Substitutions in an antibody against Psychromonas acylphosphatase

The target, acylphosphatase from Psychromonas: MEEQDIQYVYKAIVKGKVQGVGFRYFTSKQAKRFNVLGHAKNLQDGSVEVLMLAKKASLLSLIQWLENGPETAIVESFEGEFIDVTEIGDEKPSGFSCL

The starting antibody Fv, with heavy (HC) and light (LC) chains each numbered sequentially: VH: QVQLQESGPGLVKPSETLSLTCTVSGGSVGSDQWSWIRQPPGKGLEWIGYIIYEGRTNYNPSLRSRVTISVDTSKNQFSLKLSSVTAADTAVYYCARVVYDDDIEIYAFDIWGQGTMVTVSS VL: DIQMTQSPSSLSASVGDRVTITCQASQDIIDELNWYQQKPGKAPKLLIYDASNLYTGVPSRFSGSGSGTDFTFTISSLQPEDIATYYCQQSDSKPFTFGLGTKVDIK

Predicted starting complex, target first:
Amino acid sequence: MEEQDIQYVYKAIVKGKVQGVGFRYFTSKQAKRFNVLGHAKNLQDGSVEVLMLAKKASLLSLIQWLENGPETAIVESFEGEFIDVTEIGDEKPSGFSCL
Amino acid sequence: QVQLQESGPGLVKPSETLSLTCTVSGGSVGSDQWSWIRQPPGKGLEWIGYIIYEGRTNYNPSLRSRVTISVDTSKNQFSLKLSSVTAADTAVYYCARVVYDDDIEIYAFDIWGQGTMVTVSS
Amino acid sequence: DIQMTQSPSSLSASVGDRVTITCQASQDIIDELNWYQQKPGKAPKLLIYDASNLYTGVPSRFSGSGSGTDFTFTISSLQPEDIATYYCQQSDSKPFTFGLGTKVDIK
Repeated sequence: MEEQDIQYVYKAIVKGKVQGVGFRYFTSKQAKRFNVLGHAKNLQDGSVEVLMLAKKASLLSLIQWLENGPETAIVESFEGEFIDVTEIGDEKPSGFSCL
Repeated sequence: QVQLQESGPGLVKPSETLSLTCTVSGGSVGSDQWSWIRQPPGKGLEWIGYIIYEGRTNYNPSLRSRVTISVDTSKNQFSLKLSSVTAADTAVYYCARVVYDDDIEIYAFDIWGQGTMVTVSS
Repeated sequence: DIQMTQSPSSLSASVGDRVTITCQASQDIIDELNWYQQKPGKAPKLLIYDASNLYTGVPSRFSGSGSGTDFTFTISSLQPEDIATYYCQQSDSKPFTFGLGTKVDIK
């Protein structure tokens, strides 16, 4: 398995003015552009959970974009970690969903 | 149901400032995002700019040095000022609502005013 | 600026004909493309958003498809009330830009 074929999983929590402002929509469009699978999910505390599955270069590209987010949002914090691919179970995302 | 109506002078002299107002009814100007779009006679559409929450604006670079879009919440209106006009600024001017929604994945101008013709002439 | 190239600039067809209009973006816009109908003397109306989604209240004879740079708008069976100019518009990048329009007439 070549290094560039290895898929990584990154899970982030994004806080700020990030719900009701198109954040999940614009994130999903960037994810499709960078070929990243996963989701952007609104959480009850007003934050957004972003799960990302991709090759490392694609993942880092989306992470870099997410640090500021779309102009319609205010990202106050972005905190995430790589997790083991086995932690997402056998049913991997087939696209990028807004939840 | 949100409705938009443009108002302002139909004739503006060259070098003066074009000033238009869009009155919002059936909704609050503070609750949505708003845009101005123009169409010269017999030609296509040109996006002028928009105003979003907290008064943030984004203007077409071709017009940025001459354009101001602002909101007046007390009158439930938003406005366009375009300075130093020439004949090239003759157009029908539309106000429109910008909608973006994560659930139905829309990013478009979904509600438009009927338009107002502005002629720049001596 | 993303340039939007519409084709054809005008067409004439008979009632009941299938009408197809194309729109090409100068760079990849994914599916962030909208279609508007404008009748003479009226404001544009949103018909299709995000390349293929039918806006509320729009007749099902209208449809859209495509992604990336190449997009298609179709009227499956042209009706007399469809006489209008149709515009594509990208919402991927500022400034938002429109195609030059396609004028659709009845023979």

Every structure and verdict here comes from computation, with no affinity measured.

Trial 1. Does glycine in place of HC Arg56, with valine in place of LC Ile30, favour binding or disfavour it? Arg56 (CDR-H2) hydrogen-bonds to the backbone of target Glu71, and Ile30 (CDR-L1) rests against target Lys29 and Arg33. Prediction: strongly disfavours it. No reliable complex emerges. Both side chains shrink, probably giving up useful contact, and the starting design remains the incumbent, the best so far.

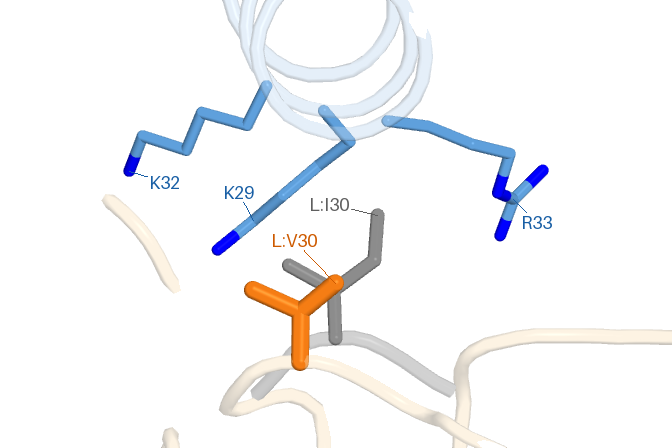
Valine (new, orange) in place of LC Ile30 (old, gray), beside target Lys29, Lys32 and Arg33 (blue). In every panel, a dashed line is a polar contact in that particular model; the text counts only contacts that most of the models share.

Trial 2. Suppose CDR-L1 takes glutamate in place of both LC Asp28 and Asp31, and valine in place of LC Ile29. Would that be an upgrade? Asp28's backbone hydrogen-bonds to target Arg33, Ile29 grazes that arginine, and Asp31 forms a salt bridge with target Lys29. Prediction: no, a steep downgrade. The binding mode becomes uncertain. Charge is conserved, so side-chain length may matter against this helix.

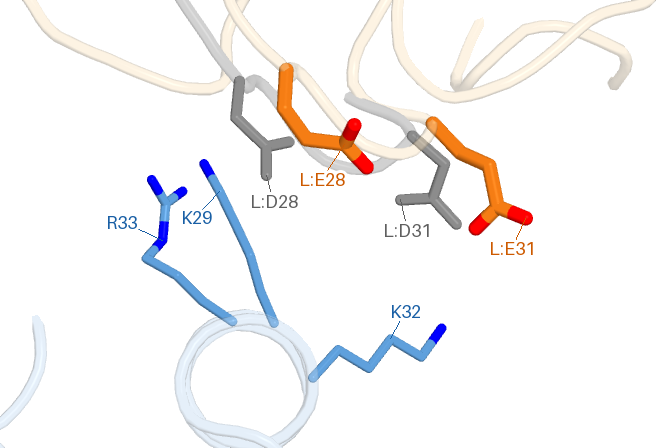
Glutamates in place of LC Asp28 and Asp31, with target Lys29, Lys32 and Arg33.

Trial 3. Is leucine in place of HC Ile52, with aspartate in place of LC Glu32 and tryptophan in place of LC Phe96, harmful or helpful? Ile52 (CDR-H2) touches target Thr72, Glu32 (CDR-L1) lies against target Tyr25 and Lys29, and Phe96 (CDR-L3) has no consistent partner. Prediction: neither, apparently. Leu52 also reaches target Glu71, Asp32 hydrogen-bonds to Tyr25 and pairs with Lys29, and Trp96 stays unengaged. The new contacts bring no clear gain, and nothing is kept.

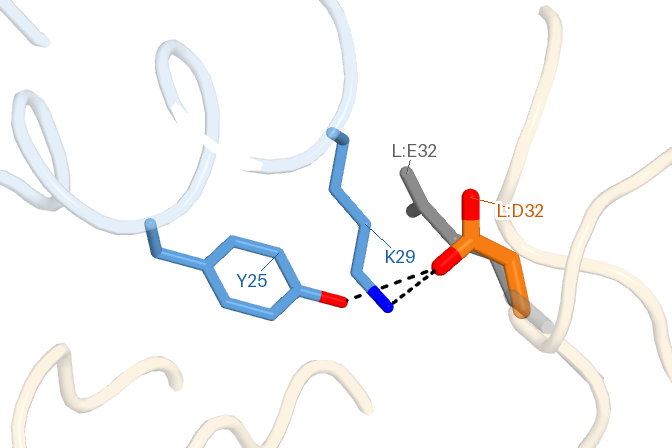
Aspartate in place of LC Glu32, with target Tyr25 and Lys29.

Trial 4. Does valine in place of HC Asp101, with tryptophan in place of HC Tyr107, favour binding? Within CDR-H3, Asp101 brushes target Tyr25, while Tyr107 nestles against target Tyr25 and Phe26. Prediction: it heavily disfavours binding. The antibody cannot be placed with confidence. Tryptophan may fit these rings poorly, or valine may reshape the loop.

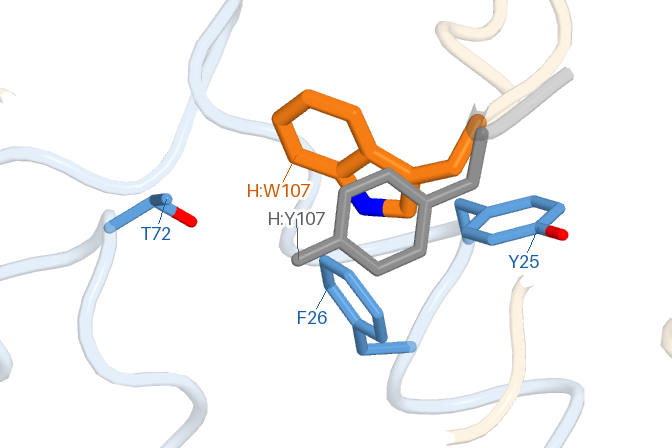
Tryptophan in place of HC Tyr107, with target Tyr25, Phe26 and Thr72.

Trial 5. Would leucine in place of HC Gln33 and phenylalanine in place of LC Glu32 be an upgrade? Gln33 (CDR-H1) has no lasting target contact, and Glu32 meets target Tyr25 and Lys29. Prediction: yes, an upgrade, and both enter the incumbent. Leu33 reaches target Thr72, and Phe32 adds target Phe26 to the old contacts. LC Asp50 now leans on Tyr25, although HC Asp102 loses its hydrogen bond to that residue's backbone. Extra nonpolar contact, from either substitution or both, plausibly explains the gain.

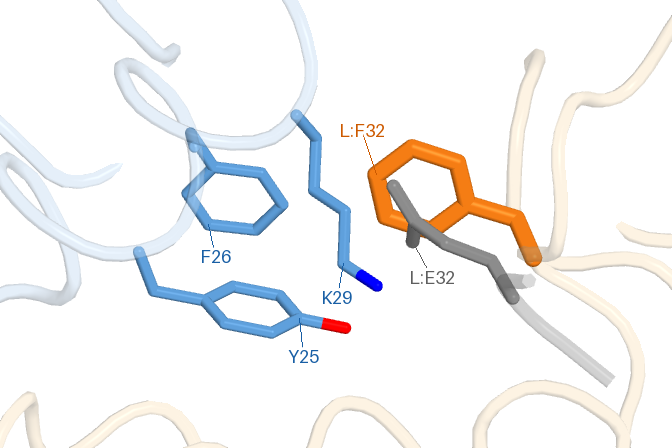
Phenylalanine in place of LC Glu32, with target Tyr25, Phe26 and Lys29.

Trial 6. Is lysine in place of HC Tyr50, with serine in place of HC Asp102 and asparagine in place of LC Asp92, harmful or helpful? Tyr50 (CDR-H2) hydrogen-bonds to target Glu71. Asp102 (CDR-H3) bonds to the backbone of target Gly22 and Phe23 and pairs with target Arg24, while Asp92 (CDR-L3) pairs with target Arg33. Prediction: very harmful, apparently. No dependable arrangement appears, perhaps because two salt-bridging acids disappear together.

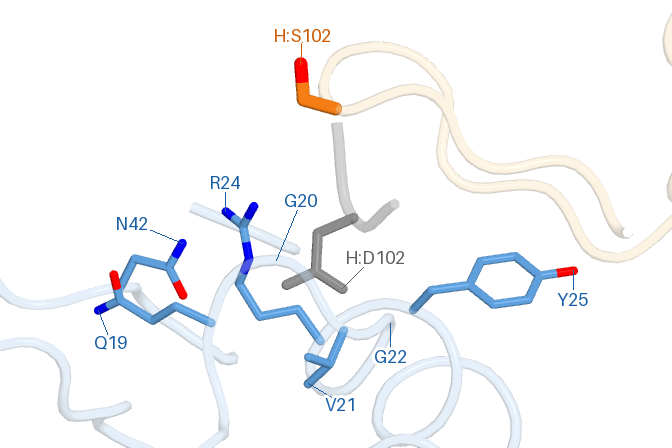
Serine in place of HC Asp102, overlaid on the earlier pose, with target Gly22, Arg24 and Tyr25.

Trial 7. Does glutamate in place of HC Asp102, with serine in place of LC Asp31, favour binding or disfavour it? Asp102 holds the target's Gly22–Arg24 stretch, and Asp31 now pairs with target Lys29 and Lys32. Prediction: sharply disfavours it. The docking is unresolved. Glutamate may be too long for the backbone hydrogen bonds, and serine cannot form salt bridges.

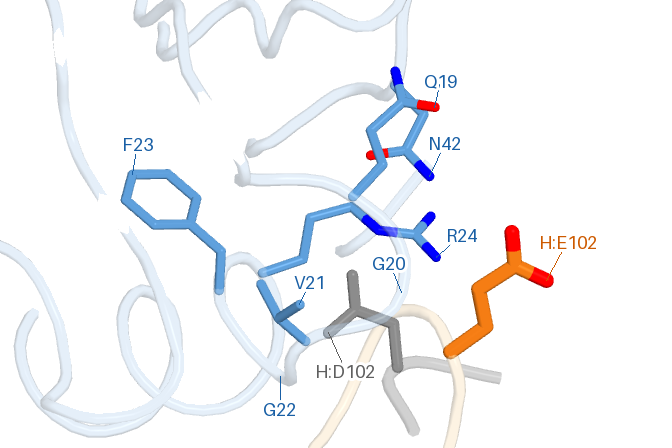
Glutamate in place of HC Asp102, overlaid on the earlier pose, with target Gly22, Phe23 and Arg24.

Trial 8. Suppose CDR-H2 takes proline in place of HC Tyr50 and aspartate in place of HC Tyr53. Is that an upgrade? Tyr50 bonds to target Glu71, while Tyr53 currently lacks a regular partner. Prediction: no, a major downgrade. The complex is poorly defined. Proline removes the ring and could distort the antibody's strand, though aspartate may share the blame.

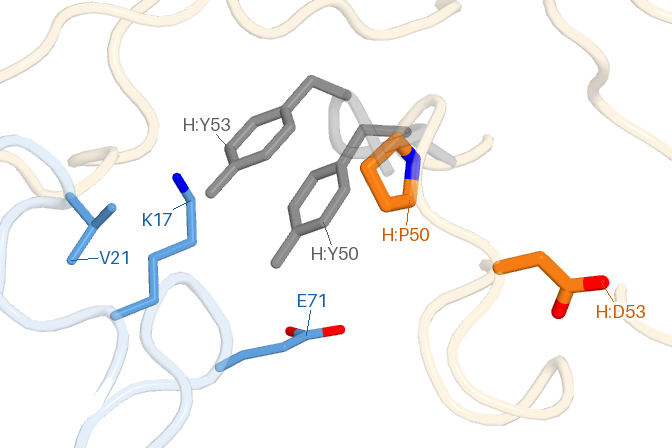
Proline and aspartate in place of HC Tyr50 and Tyr53, overlaid on the earlier pose, with target Lys17, Val21 and Glu71.

Trial 9. Is leucine in place of HC Arg56, with glutamine in place of LC Ile30, harmful or helpful? Arg56 bonds to the backbone of target Glu71, and Ile30 lies along target Lys29, Lys32 and Arg33. Prediction: severely harmful, apparently. No placement is convincing. Leucine's side chain cannot hydrogen-bond, and glutamine may suit the hydrocarbon stems of those basic residues less well.

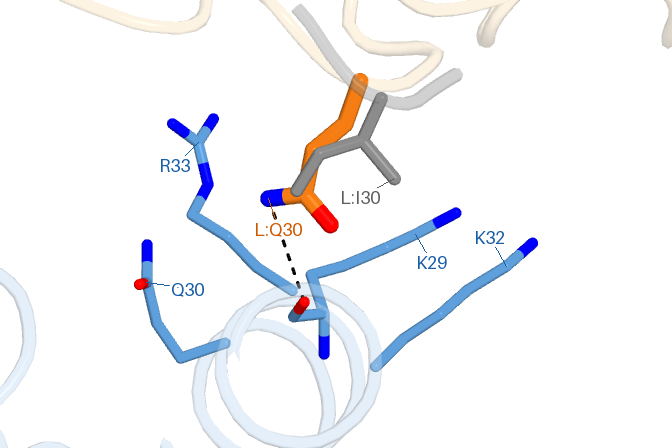
Glutamine in place of LC Ile30, with target Lys29, Lys32 and Arg33.

Trial 10. Does glutamate in place of LC Phe32, with arginine in place of LC Lys94, favour binding? Phe32 touches target Tyr25, Phe26 and Lys29, and Lys94 (CDR-L3) forms a salt bridge with target Glu71. Prediction: it greatly disfavours binding. No trustworthy structure results. The starting design accommodates Glu32, so losing the ring seems an incomplete explanation; the bulkier arginine may contribute.

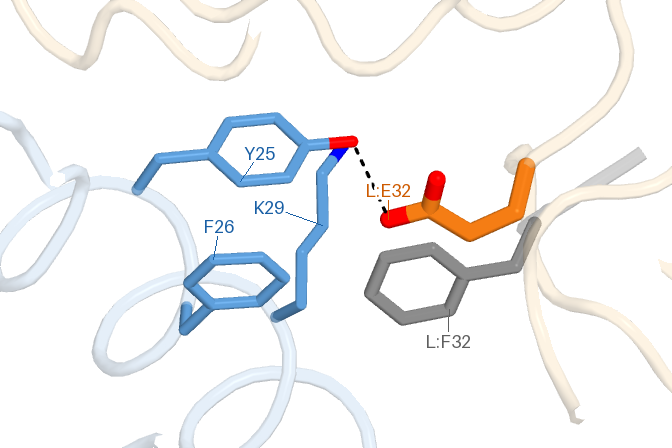
Glutamate in place of LC Phe32, with target Tyr25, Phe26 and Lys29.

Trial 11. Would lysine in place of HC Asn58, histidine in place of HC Asp102 and tyrosine in place of LC Ile30 be an upgrade? Asn58 (CDR-H2) hydrogen-bonds to target Glu71, Asp102 grips target Gly22–Arg24, and Ile30 meets target Lys29, Lys32 and Arg33. Prediction: no, a large downgrade. The fit is left in doubt. Histidine lacks the negative charge, and either new ring could crowd its site.

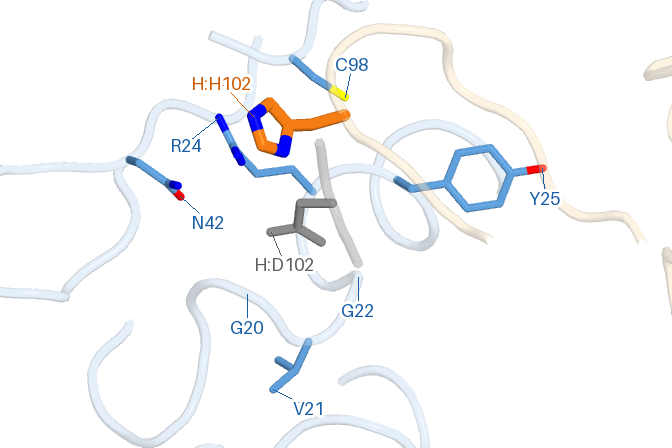
Histidine in place of HC Asp102, with target Gly22, Arg24 and Tyr25.

Trial 12. Is asparagine in place of HC Tyr50, with arginine in place of both HC Tyr107 and LC Asp31, harmful or helpful? Tyr50 engages target Glu71, Tyr107 target Tyr25 and Phe26, and Asp31 target Lys29 and Lys32. Prediction: very harmful, apparently. No credible complex forms. Two rings vanish, and the added positive charge probably repels the target's basic helix.

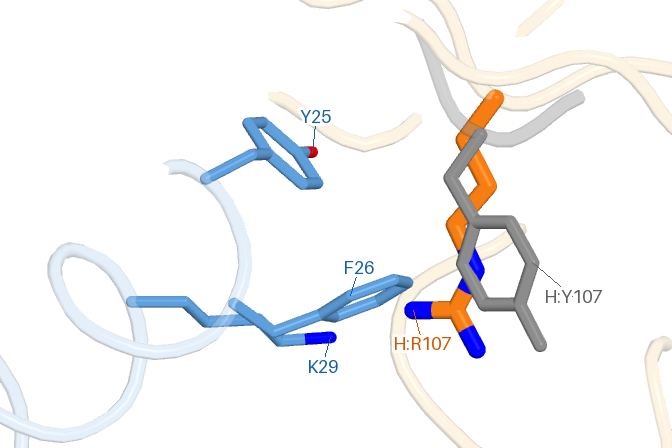
Arginine in place of HC Tyr107, with target Tyr25, Phe26 and Lys29.

Trial 13. Does phenylalanine in place of both HC Tyr50 and Tyr100, with methionine in place of LC Phe32, favour binding? Tyr50 bonds to target Glu71. Tyr100 (CDR-H3) touches target Val21 and Thr72, with a backbone hydrogen bond to target Gly22, and Phe32 meets target Tyr25, Phe26 and Lys29. Prediction: it does, and all three join the incumbent. Phe50 rests against Glu71, Phe100 keeps Val21 and Thr72, and Met32 keeps Tyr25 and Lys29. HC Asp102 regains its bond to Tyr25's backbone. Both hydroxyls seem dispensable, though the contacts do not clearly explain the gain.

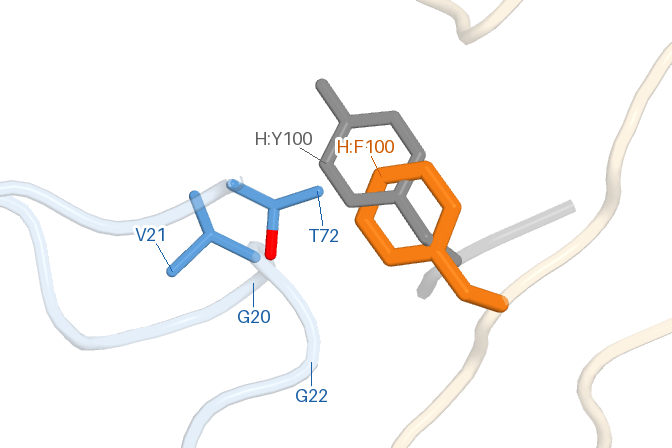
Phenylalanine in place of HC Tyr100, with target Gly20, Val21, Gly22 and Thr72.

Trial 14. Suppose CDR-H2 takes leucine in place of HC Ile52 and aspartate in place of HC Gly55. Is that an upgrade? Ile52 now touches target Glu71, and Gly55 has no persistent contact. Prediction: yes, an upgrade, and both are kept. Leu52 meets target Thr72, while Asp55 stays unengaged. HC Arg56, Phe100 and Asp102 gain contact with target Ile74, Phe26 and Tyr25 respectively, although HC Asn58 and Asp102 lose hydrogen bonds. The interface may settle more snugly, but leucine also appears in the neutral trial 3 and cannot be credited alone.

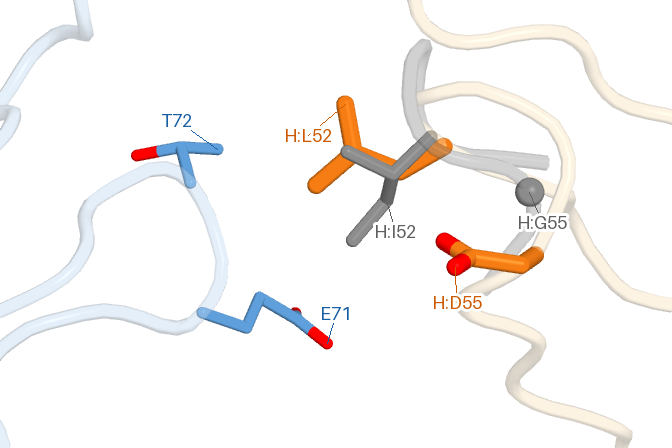
Leucine and aspartate in place of HC Ile52 and Gly55, with target Glu71 and Thr72.

Trial 15. Is tyrosine in place of HC Arg56, with asparagine in place of HC Phe100 and glutamine in place of HC Asp102, harmful or helpful? Arg56 touches target Ile74 and bonds to the backbone of target Glu71 and Ala73. Phe100 covers target Val21, Phe26 and Thr72, and Asp102 spans target Gly22–Tyr25. Prediction: harmful, apparently. The antibody shifts, and Tyr56 meets target Lys17, Val21 and Ile74 and bonds to Thr72's backbone. Asn100 and Gln102 both disengage, which probably outweighs those gains.

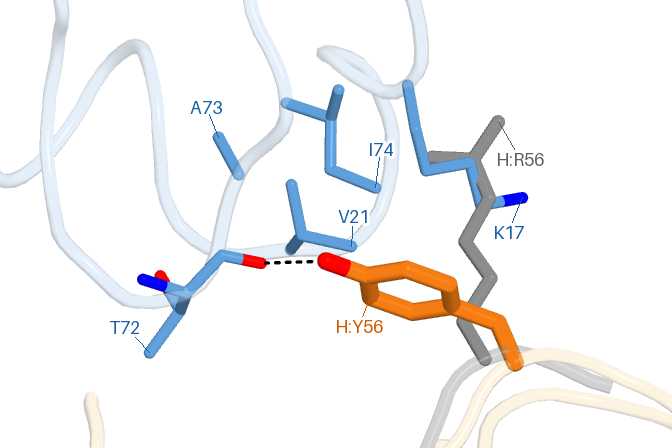
Tyrosine in place of HC Arg56, with the old binder overlaid on the new pose, beside target Lys17, Val21, Thr72 and Ile74.

The best design is the incumbent from trial 14, predicted to bind far better than the start: VH: QVQLQESGPGLVKPSETLSLTCTVSGGSVGSDLWSWIRQPPGKGLEWIGFILYEDRTNYNPSLRSRVTISVDTSKNQFSLKLSSVTAADTAVYYCARVVFDDDIEIYAFDIWGQGTMVTVSS VL: DIQMTQSPSSLSASVGDRVTITCQASQDIIDMLNWYQQKPGKAPKLLIYDASNLYTGVPSRFSGSGSGTDFTFTISSLQPEDIATYYCQQSDSKPFTFGLGTKVDIK

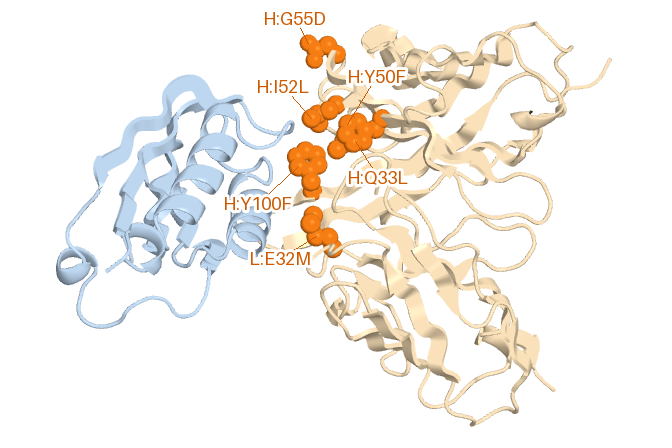
The final complex, with the target pale blue, the binder pale orange and the substituted side chains as orange spheres.

The final design carries HC Leu33, Phe50, Leu52, Asp55 and Phe100, and LC Met32. Since substitutions always come in groups, the lessons for single positions are inferences.

The predictions favour acids facing the target's basic residues: HC Asp102 and Asp103 at Arg24, LC Asp31 and Asp50 at Lys29, and LC Asp92 at Arg33. They favour nonpolar or aromatic cover nearby, with HC Tyr107 on target Tyr25 and Phe26, LC Met32 on Tyr25 and Lys29, and LC Ile30 along Lys29, Lys32 and Arg33. At the target's Glu71–Ala73 loop, they favour HC Phe50, Leu52 and Phe100 for packing, HC Tyr53 and Arg56 for backbone hydrogen bonds, and LC Lys94 for a salt bridge.

They argue against adding positive charge opposite the basic helix or removing the rings at HC positions 50, 100 and 107. Above all, they favour leaving HC Arg56 and Asp102 and LC Ile30 and Asp31 alone, since every trial that replaces one, however conservatively, lowers predicted binding.